# Reshaping a nanobody against MoaE

The surface this nanobody covers combines two helical stretches, nearby loops and a pair of tryptophans on strands, mixing hydrophobic side chains with glutamates. It belongs to molybdenum cofactor biosynthesis protein MoaE from a Candidatus Bathyarchaeota archaeon.

Target sequence: MEMPKACEEEKMLKAKVSYNLDNLGSLISELKKQTEEVGAIAIFVGAARGKRGDEKVLRLEYEAHEPLAIESIEKIIDDARAKHGIIDAIVQHRIGSVKVGEDIMYVLVASKHRAEAFQALPEIVERVKHEVPIWKKEVTEKRSYWVENV

Starting nanobody: EVQLVESGGGLVKPGGSLRLSCAASGFTFSTYIMAWFRQAPGKEREFVSAIYWNGYTDYADSVKGRFTISRDNAKNSLYLQMNSLRAEDTAVYYCAAQKNVGLPPSIPENKDYWGQGTLVTVSS

A model of the two together, with the target as the first chain:
């Protein structure tokens, strides 16, 4: 008996690099259903900004080395669990064309108490921006630029 | 002092093969993204291939299926096996190293270190 493909796709991916992010409320619910021990969830939302100095940004375009990006995110999550004692984390990042004002990435950190989540969240965000091969191109009125993550 | 020294270039007939090597020193080779670029006369330097520290690879479309990049971290060496060579593969080939994974390896401006190049000529 083959399982429908739709059932597999309803499972939220904790390390996801794709054209779409999962619904944020659904990700929050997924983290809480693992255990009754979740007392805090800290969340970072990366969004597309419309200005680059004096130039108007029309859109962002993201590319990635997808297998390596997923592997790198999984390692970052595992390291954070070991170092900070958090319950779990979710990292999702878009690829493709992203309009100004749209969400680009989510990082969610679930822990027993808020202190662990507040310690882990910024570290995970920084590591994703610097260690994961996801590349941003800004498209302005004049030209396109590959830019370092900040 | 960081050094990247390419070797293995030469003259070869169309359809032939060459293997390029790049010997690295002065940095922690095993943690860098390594790449090959090439520059034909009168043209801009162009991306050929890259290989990550864990063996994942990228190739320019023009060389896919003909060229194979590899690395030997124990020997601090990068290789490019070039098969089914064509006249348009004639260029100086450069070894390059990049630490920053947040920038595409296909962009020459992202490189921390460059070699001096080795000439490959594909001619009858």
């Amino acid at each position: 008996m083959e399982m429908p493909k739709a059932c597999e796709e309803e499972k939220m991916l904790k390390a996801k690099v794709s054209y779409n992010l999962d619904n944020l409320g659904s990700l929050i619910s997924e983290l809480k259903k693992q255990t009754e021990e979740v007392g805090a969830i800290a969340i970072f939302v990366g969004a597309a900004r419309g200005k680059r100095g004096d130039e108007k940004v029309l859109r962002l375009e993201y590319e990635a080395h997808e297998p390596l990006a997923i592997e790198s995110i999984e390692k970052i999550i595992d390291d954070a669990r070991a170092k900070h004692g958090i319950i779990d984390a979710i990292v999702q990042h878009r690829i493709g064309s992203v309009k100004v004002g749209e969400d680009i990435m989510y990082v969610l950190v679930a822990s027993k108490h808020r202190a662990e989540a507040f310690q882990a969240l910024p570290e995970i965000v920084e590591r994703v921006k610097h260690e994961v091969p996801i590349w941003k191109k800004e498209v302005t009125e004049k030209r396109s630029y590959w830019v370092e993550n900040v | 002092e960081v050094q990247l020294v390419e070797s293995g270039g030469g003259l070869v007939k169309p359809g032939g093969s060459l293997r390029l090597s790049c010997a690295a020193s002065g940095f922690t080779f095993s943690t860098y993204i390594m790449a090959w670029f090439r520059q034909a006369p009168g043209k801009e330097r162009e991306f050929v291939s890259a290989i990550y520290w864990n063996g994942y690879t990228d190739y320019a479309d023009s060389v896919k299926g003909r060229f194979t990049i590899s690395r030997d971290n124990a020997k601090n060496s990068l290789y490019l096996q070039m098969n089914s060579l064509r006249a348009e593969d004639t260029a100086v080939y450069y070894c390059a190293a990049q630490k920053n994974v947040g920038l595409p390896p296909s962009i020459p401006e992202n490189k921390d270190y460059w070699g001096q190049g080795t000439l490959v000529t594909v001619s009858s």

Every structure here is computed, and every outcome comes from comparing modelled interfaces, with nothing measured. Residues are numbered sequentially along each chain, not by an antibody scheme. Each candidate alters the binder's CDR2 or CDR3 loops and is compared with the reference, the best design so far.

## Valine 101 to histidine, proline 104 to isoleucine

How does CDR3 take two larger side chains?

Result: The candidate is a poorer predicted binder. In the reference, Val101 rests against target Glu131, Val132 and Pro133, while Pro104 meets target Trp135 and Trp146. The variant has no reliable placement, so its contacts are unknown.

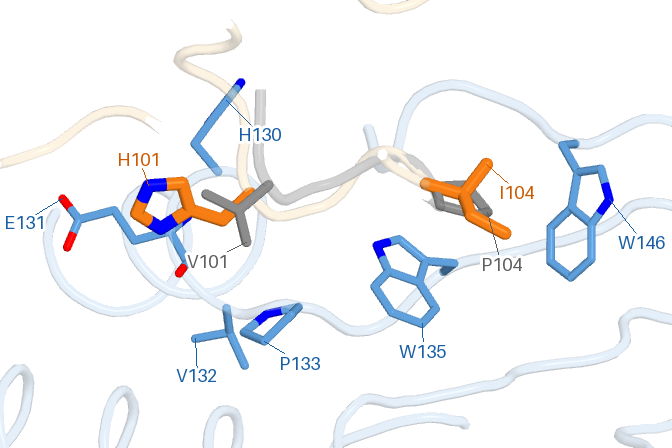
Valine 101 to histidine and proline 104 to isoleucine near target Pro133 and Trp135, with old side chains gray, new ones orange and target residues blue. Dashes in these pictures mark polar contacts in a single prediction; a bond that most other predictions lack is treated as absent in the text.

## Asparagine 54 to phenylalanine, aspartate 58 to leucine, proline 104 to tyrosine

What does more hydrophobic bulk do?

Result: This is expected to be a weaker binder, and its pose is uncertain. Phenylalanine cannot reproduce the side-chain hydrogen bonding of Asn54, which engages target Glu71, and losing proline may loosen CDR3. Asp58 only grazes the target.

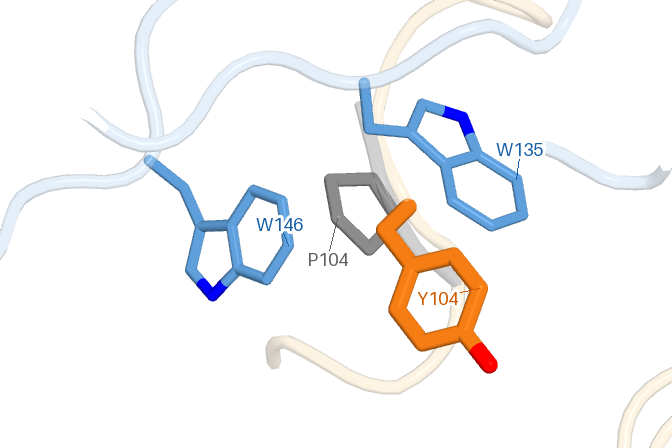
Proline 104 to tyrosine, overlaid on the reference pose beside target Trp135 and Trp146.

## Valine 101 to arginine, proline 104 to isoleucine

Does a positive charge near target Glu131 help?

Result: Predicted binding is poorer, with no dependable pose to show a salt bridge. This candidate shares Ile104 with the first, so losing Pro104 could account for both outcomes, as could losing the compact Val101.

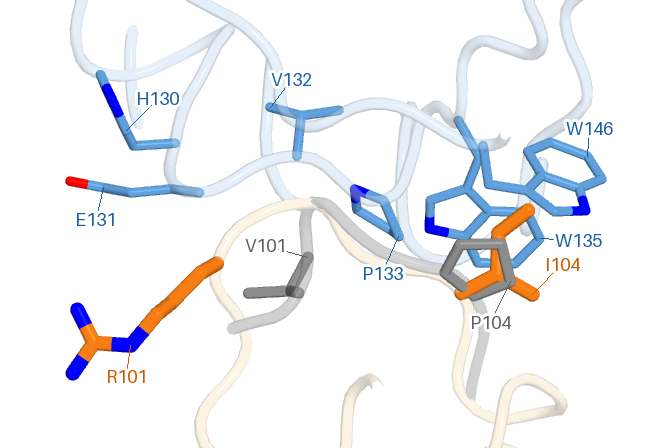
Valine 101 to arginine and proline 104 to isoleucine, overlaid on the reference pose near target Glu131 and Trp146.

## Tyrosine 52 to leucine, tyrosine 56 to methionine

Can nonaromatic side chains stand in for these rings?

Result: A weaker binder is expected. Both tyrosines lie against target His65 and Leu68, and Tyr56 also covers target Pro67. Flat rings may suit this patch, though the replacements cannot be located with confidence.

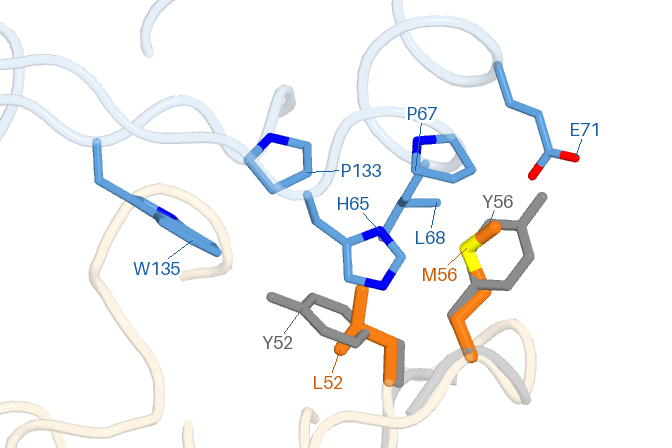
Tyrosine 52 to leucine and tyrosine 56 to methionine, overlaid on the reference pose near target His65, Pro67 and Leu68.

## Tyrosine 52 to phenylalanine, threonine 57 to asparagine

What follows from dropping a ring hydroxyl and adding an amide?

Result: This is a better predicted binder and becomes the reference. Phe52 keeps the contacts with target His65 and Leu68, and Asn57, like threonine, only brushes that histidine. These contacts do not explain the gain.

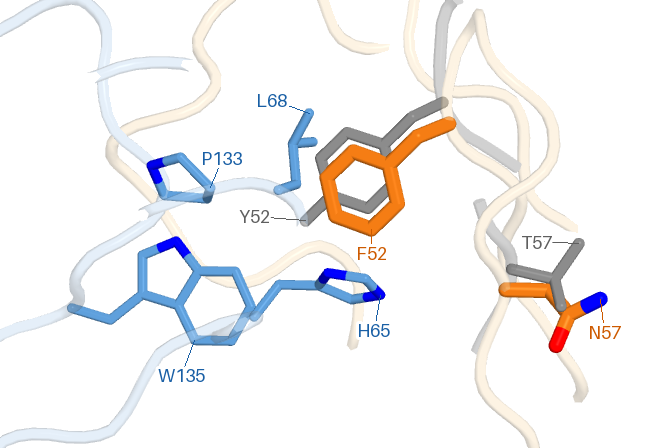
Tyrosine 52 to phenylalanine and threonine 57 to asparagine beside target His65 and Leu68.

## Tyrosine 56 to lysine, glycine 102 to serine

How do a flexible cation and a small polar group fare?

Result: They give a poorer predicted binder with no settled pose. Lysine removes the ring covering target Pro67 and Leu68, while serine may constrain CDR3 where glycine skims target Val132 and Ile134.

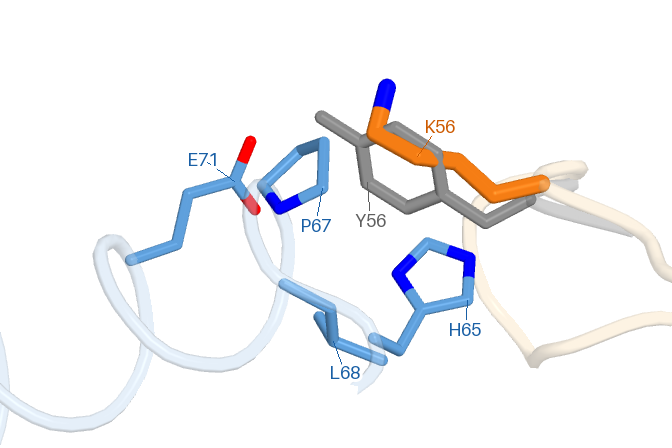
Tyrosine 56 to lysine near target His65, Pro67, Leu68 and Glu71.

## Phenylalanine 52 to methionine, tyrosine 56 to threonine

Do slimmer side chains suit CDR2?

Result: The candidate is expected to be a much weaker binder. Its placement is unreliable, but both rings over target His65 and Leu68 are again gone, suggesting that this patch prefers broad aromatic surfaces.

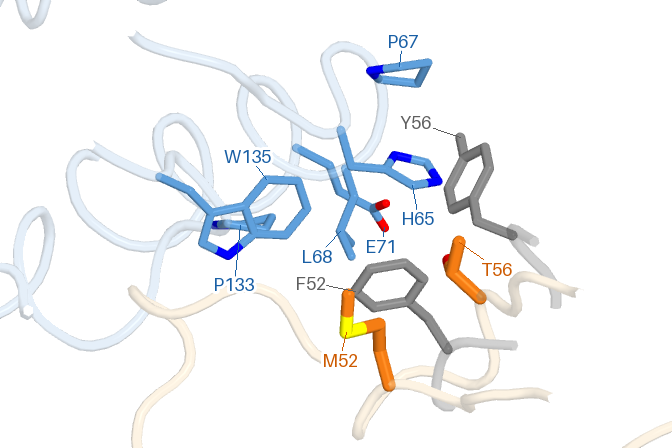
Phenylalanine 52 to methionine and tyrosine 56 to threonine near target His65, Pro67 and Leu68.

## Asparagine 54 to arginine, asparagine 110 to phenylalanine

What if two amides become a charge and a ring?

Result: A stronger binder is expected, and both changes enter the reference. Arg54 replaces a hydrogen bond to target Glu71 with packing and a salt bridge. Phe110 reaches target Trp146, where asparagine has no lasting contact. Either the charge pairing or the aromatic contact could drive the gain.

Elsewhere, binder Asn57 and Leu103 gain backbone hydrogen bonds to target His65 and Trp135 respectively, while Val101 loses its packing against target Val132.

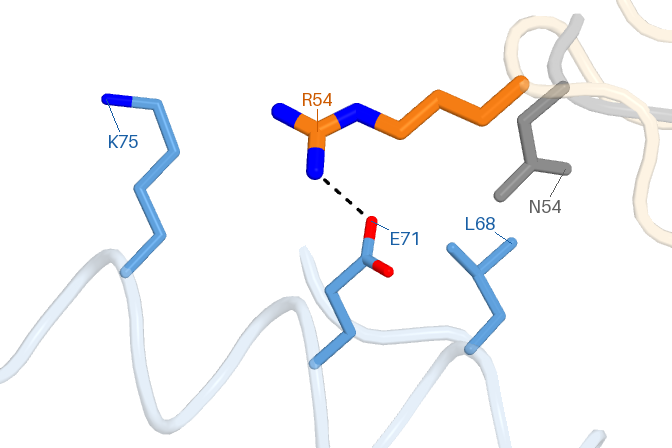
Asparagine 54 to arginine beside target Leu68, Glu71 and Lys75.

## Phenylalanine 52 to tyrosine, arginine 54 to asparagine, asparagine 57 to threonine

How does the original CDR2 perform alongside Phe110?

Result: It makes a far poorer predicted binder. Asn54 loses the salt bridge to target Glu71, and Tyr52 lacks the contact Phe52 now has with target Trp135. Thr57 keeps the backbone bond to target His65, so the other two changes seem likelier causes.

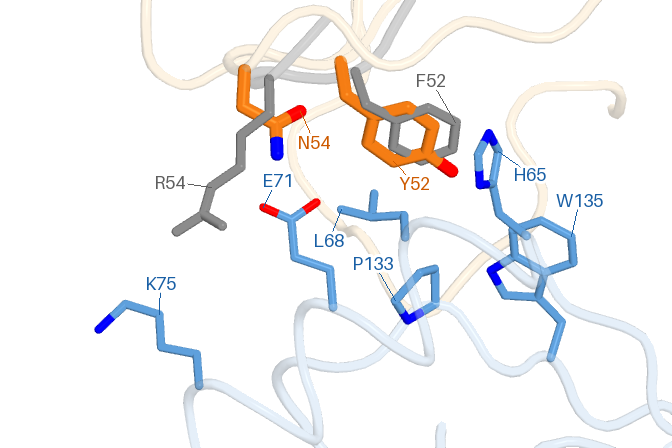
Phenylalanine 52 to tyrosine and arginine 54 to asparagine near target Glu71 and Trp135.

## Asparagine 57 to threonine, glycine 102 to lysine

What happens with threonine in CDR2 and a long cation in CDR3?

Result: This candidate is expected to be a far weaker binder. Lys102 reaches beyond glycine's light contacts, meeting target His130 and hydrogen bonding to the backbone of target Lys129. However, hydrogen bonds vanish between binder position 57 and target His65, and between binder Asn100 and target Glu148. Those losses may outweigh the additions.

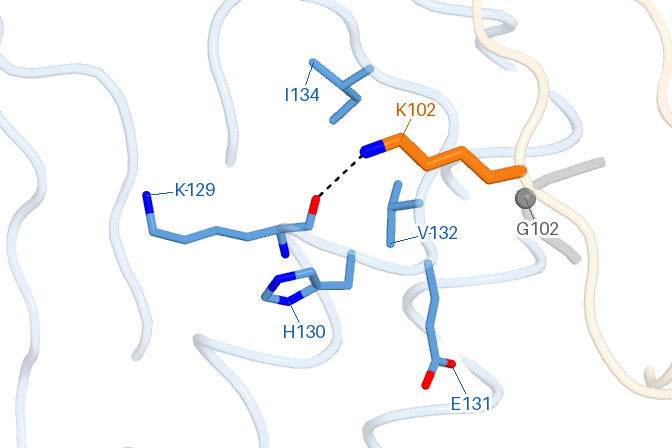
Glycine 102 to lysine near target Lys129 and His130, with the reference binder overlaid on the new pose.

## Arginine 54 to serine, valine 101 to phenylalanine

Can one loop shed bulk while the other gains it?

Result: Predicted binding is much poorer, and no trustworthy pose emerges. Serine cannot form the salt bridge with target Glu71, and phenylalanine may crowd valine's place against target Glu131 and Pro133.

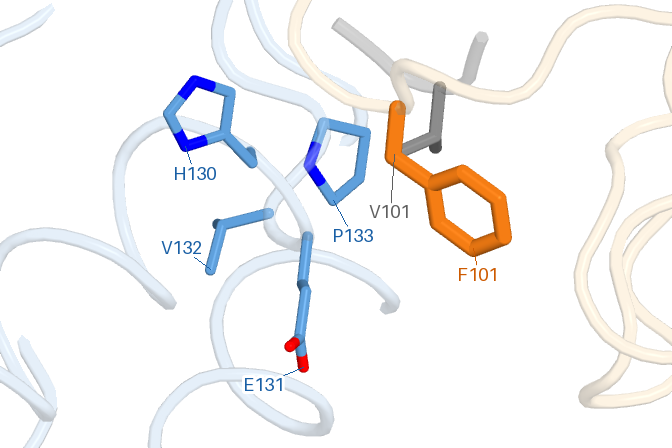
Valine 101 to phenylalanine beside target Glu131, Val132 and Pro133.

## Asparagine 57 to glycine, leucine 103 to tyrosine, isoleucine 107 to asparagine

What comes of a more flexible CDR2 and a more polar CDR3?

Result: A much weaker binder is expected. In the reference, Asn57 and Leu103 make backbone hydrogen bonds to target His65 and Trp135, while Ile107 grazes target Trp146. The changes may disturb those bonds, but the new pose is too uncertain to tell.

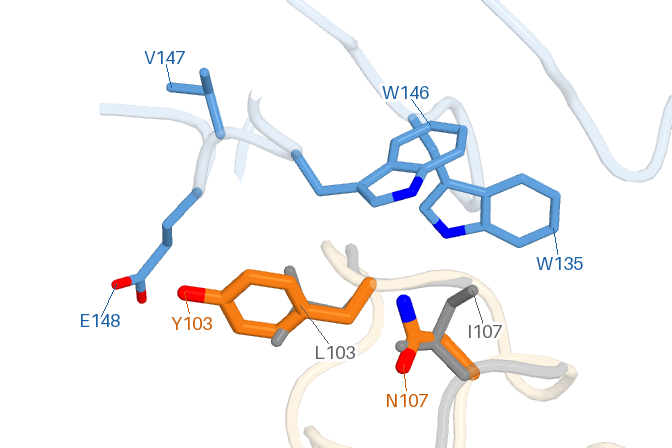
Leucine 103 to tyrosine and isoleucine 107 to asparagine near target Trp135, Trp146 and Glu148.

## Phenylalanine 52 to tyrosine, leucine 103 to isoleucine

Do an added hydroxyl and a shifted branch matter?

Result: Together they make a far poorer predicted binder. Tyr52 loses the packing against target Trp135, and Ile103 loses the backbone bond to it. The hydrogen bonds from binder Asn57 and Asn100 also disappear. New packing, including Ile103 against target Trp146, apparently cannot compensate.

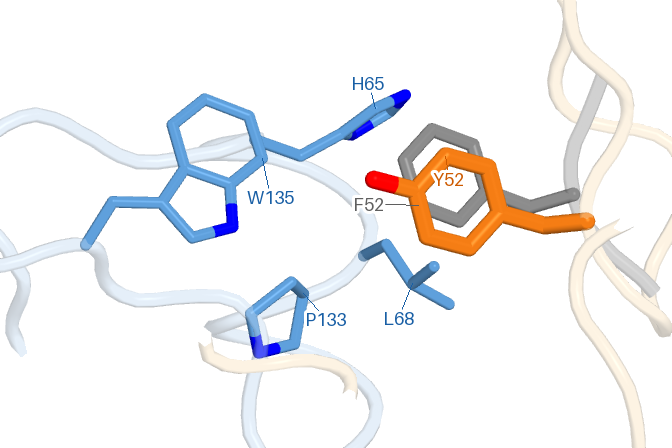
Phenylalanine 52 to tyrosine among target His65, Leu68, Pro133 and Trp135.

## Phenylalanine 52 to valine, tyrosine 56 to arginine, valine 101 to isoleucine

Could branched side chains and another arginine serve here?

Result: This is expected to be a much weaker binder, with no convincing placement. The reference's Tyr56 both hydrogen bonds to target Glu71 and covers target His65, Pro67 and Leu68. Losing that ring along with Phe52 probably costs more than a charge offers, though Ile101 may contribute.

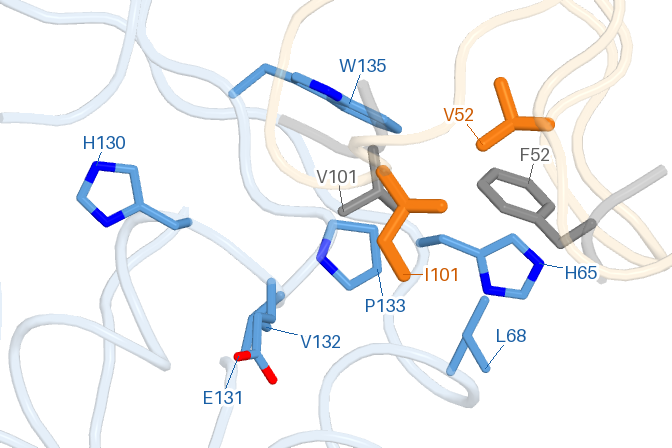
Valine 101 to isoleucine and phenylalanine 52 to valine near target Leu68, Pro133 and Trp135.

## Leucine 103 to glycine, proline 104 to glycine

How does CDR3 respond to two more glycines?

Result: The candidate is a far poorer predicted binder, and its pose is unresolved. The side chains that meet target Glu148, Trp135 and Trp146 are removed, and three consecutive glycines probably make the loop harder to hold in shape.

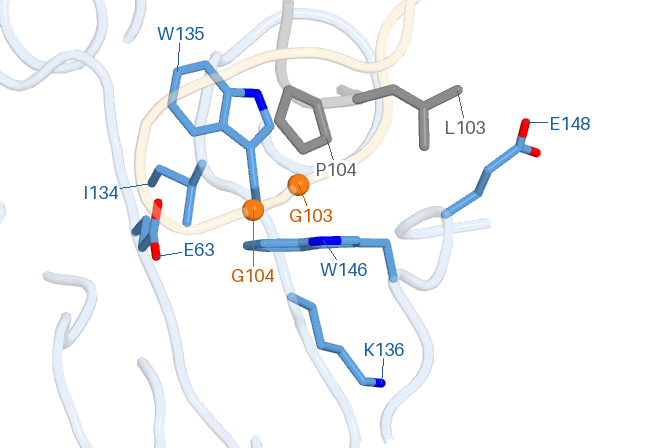
Leucine 103 to glycine and proline 104 to glycine, overlaid on the reference pose near target Trp135, Trp146 and Glu148.

## Aspartate 58 to serine, valine 101 to proline, glycine 102 to lysine

What does lysine do beside a proline, with one acid removed from CDR2?

Result: A stronger binder is expected, and all three changes join the reference. Where glycine makes only glancing contact, Lys102 hydrogen bonds to the backbone of target Val128, Val132 and Ile134 and lies against target Lys129, His130, Val132 and Glu148. Lysine's ammonium group is well suited to backbone carbonyls near a helix end.

Pro101 retains valine's contact with target Glu131 and backbone bond to target Trp135, while Ser58 just brushes target His65. Since Lys102 also appears in a much poorer candidate, its value probably depends on context, perhaps proline's rigidity or keeping Asn57.

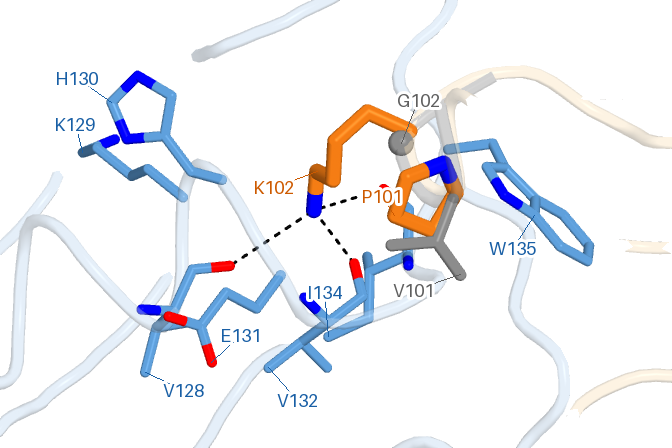
Glycine 102 to lysine and valine 101 to proline near target Val128, Glu131, Val132 and Ile134.

## Phenylalanine 52 to tyrosine, arginine 54 to asparagine, lysine 111 to methionine

With CDR3 remodelled, how do two original residues and a methionine fare?

Result: They yield a poorer predicted binder. The salt bridge to target Glu71 goes, as does the packing of binder position 52 against target Trp135 and binder Trp53 against target Leu68. Neither residue at 111 holds a contact, which points toward the CDR2 changes.

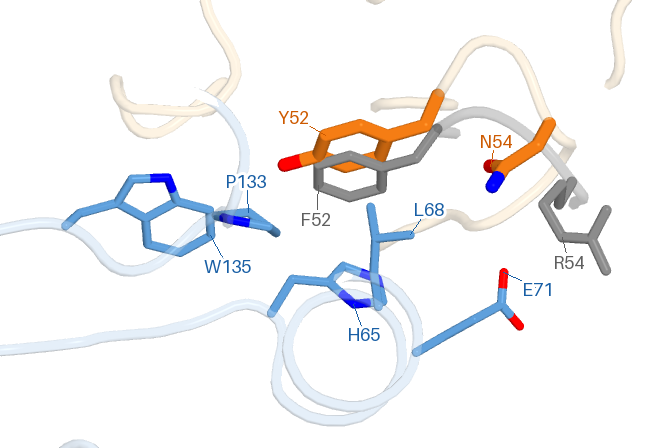
Phenylalanine 52 to tyrosine and arginine 54 to asparagine beside target Leu68, Glu71 and Trp135.

## The final design

The best design carries Phe52, Arg54, Asn57, Ser58, Pro101, Lys102 and Phe110. It is a far better predicted binder than the start, with a confidently modelled interface.

Final sequence: EVQLVESGGGLVKPGGSLRLSCAASGFTFSTYIMAWFRQAPGKEREFVSAIFWRGYNSYADSVKGRFTISRDNAKNSLYLQMNSLRAEDTAVYYCAAQKNPKLPPSIPEFKDYWGQGTLVTVSS

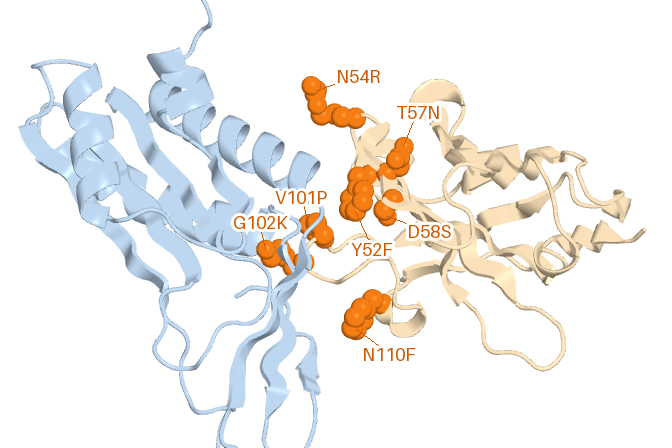
The final complex, with the target pale blue, the binder pale orange and side chains that differ from the start as orange spheres.

## What this target wants from a binder

In CDR2, the predictions favor aromatic rings, Phe52 and Tyr56, over the target's His65 and Leu68 patch, supported by binder Trp53. They also favor a long positive side chain at 54 facing target Glu71, and a backbone hydrogen bond from Asn57 to target His65.

In CDR3, they favor Pro101 together with Lys102, which reaches the target's backbone, and Asn100 and Leu103 against target Glu148. The binder's hydrophobic Pro104, Pro105, Ile107 and Phe110 cover the target's two tryptophans.

The predictions disfavor candidates that remove the rings at 52 or 56, give up Arg54, enlarge residue 101, or replace Leu103 or Pro104. Because every candidate combines changes, these preferences are inferences, best supported in the combinations shown.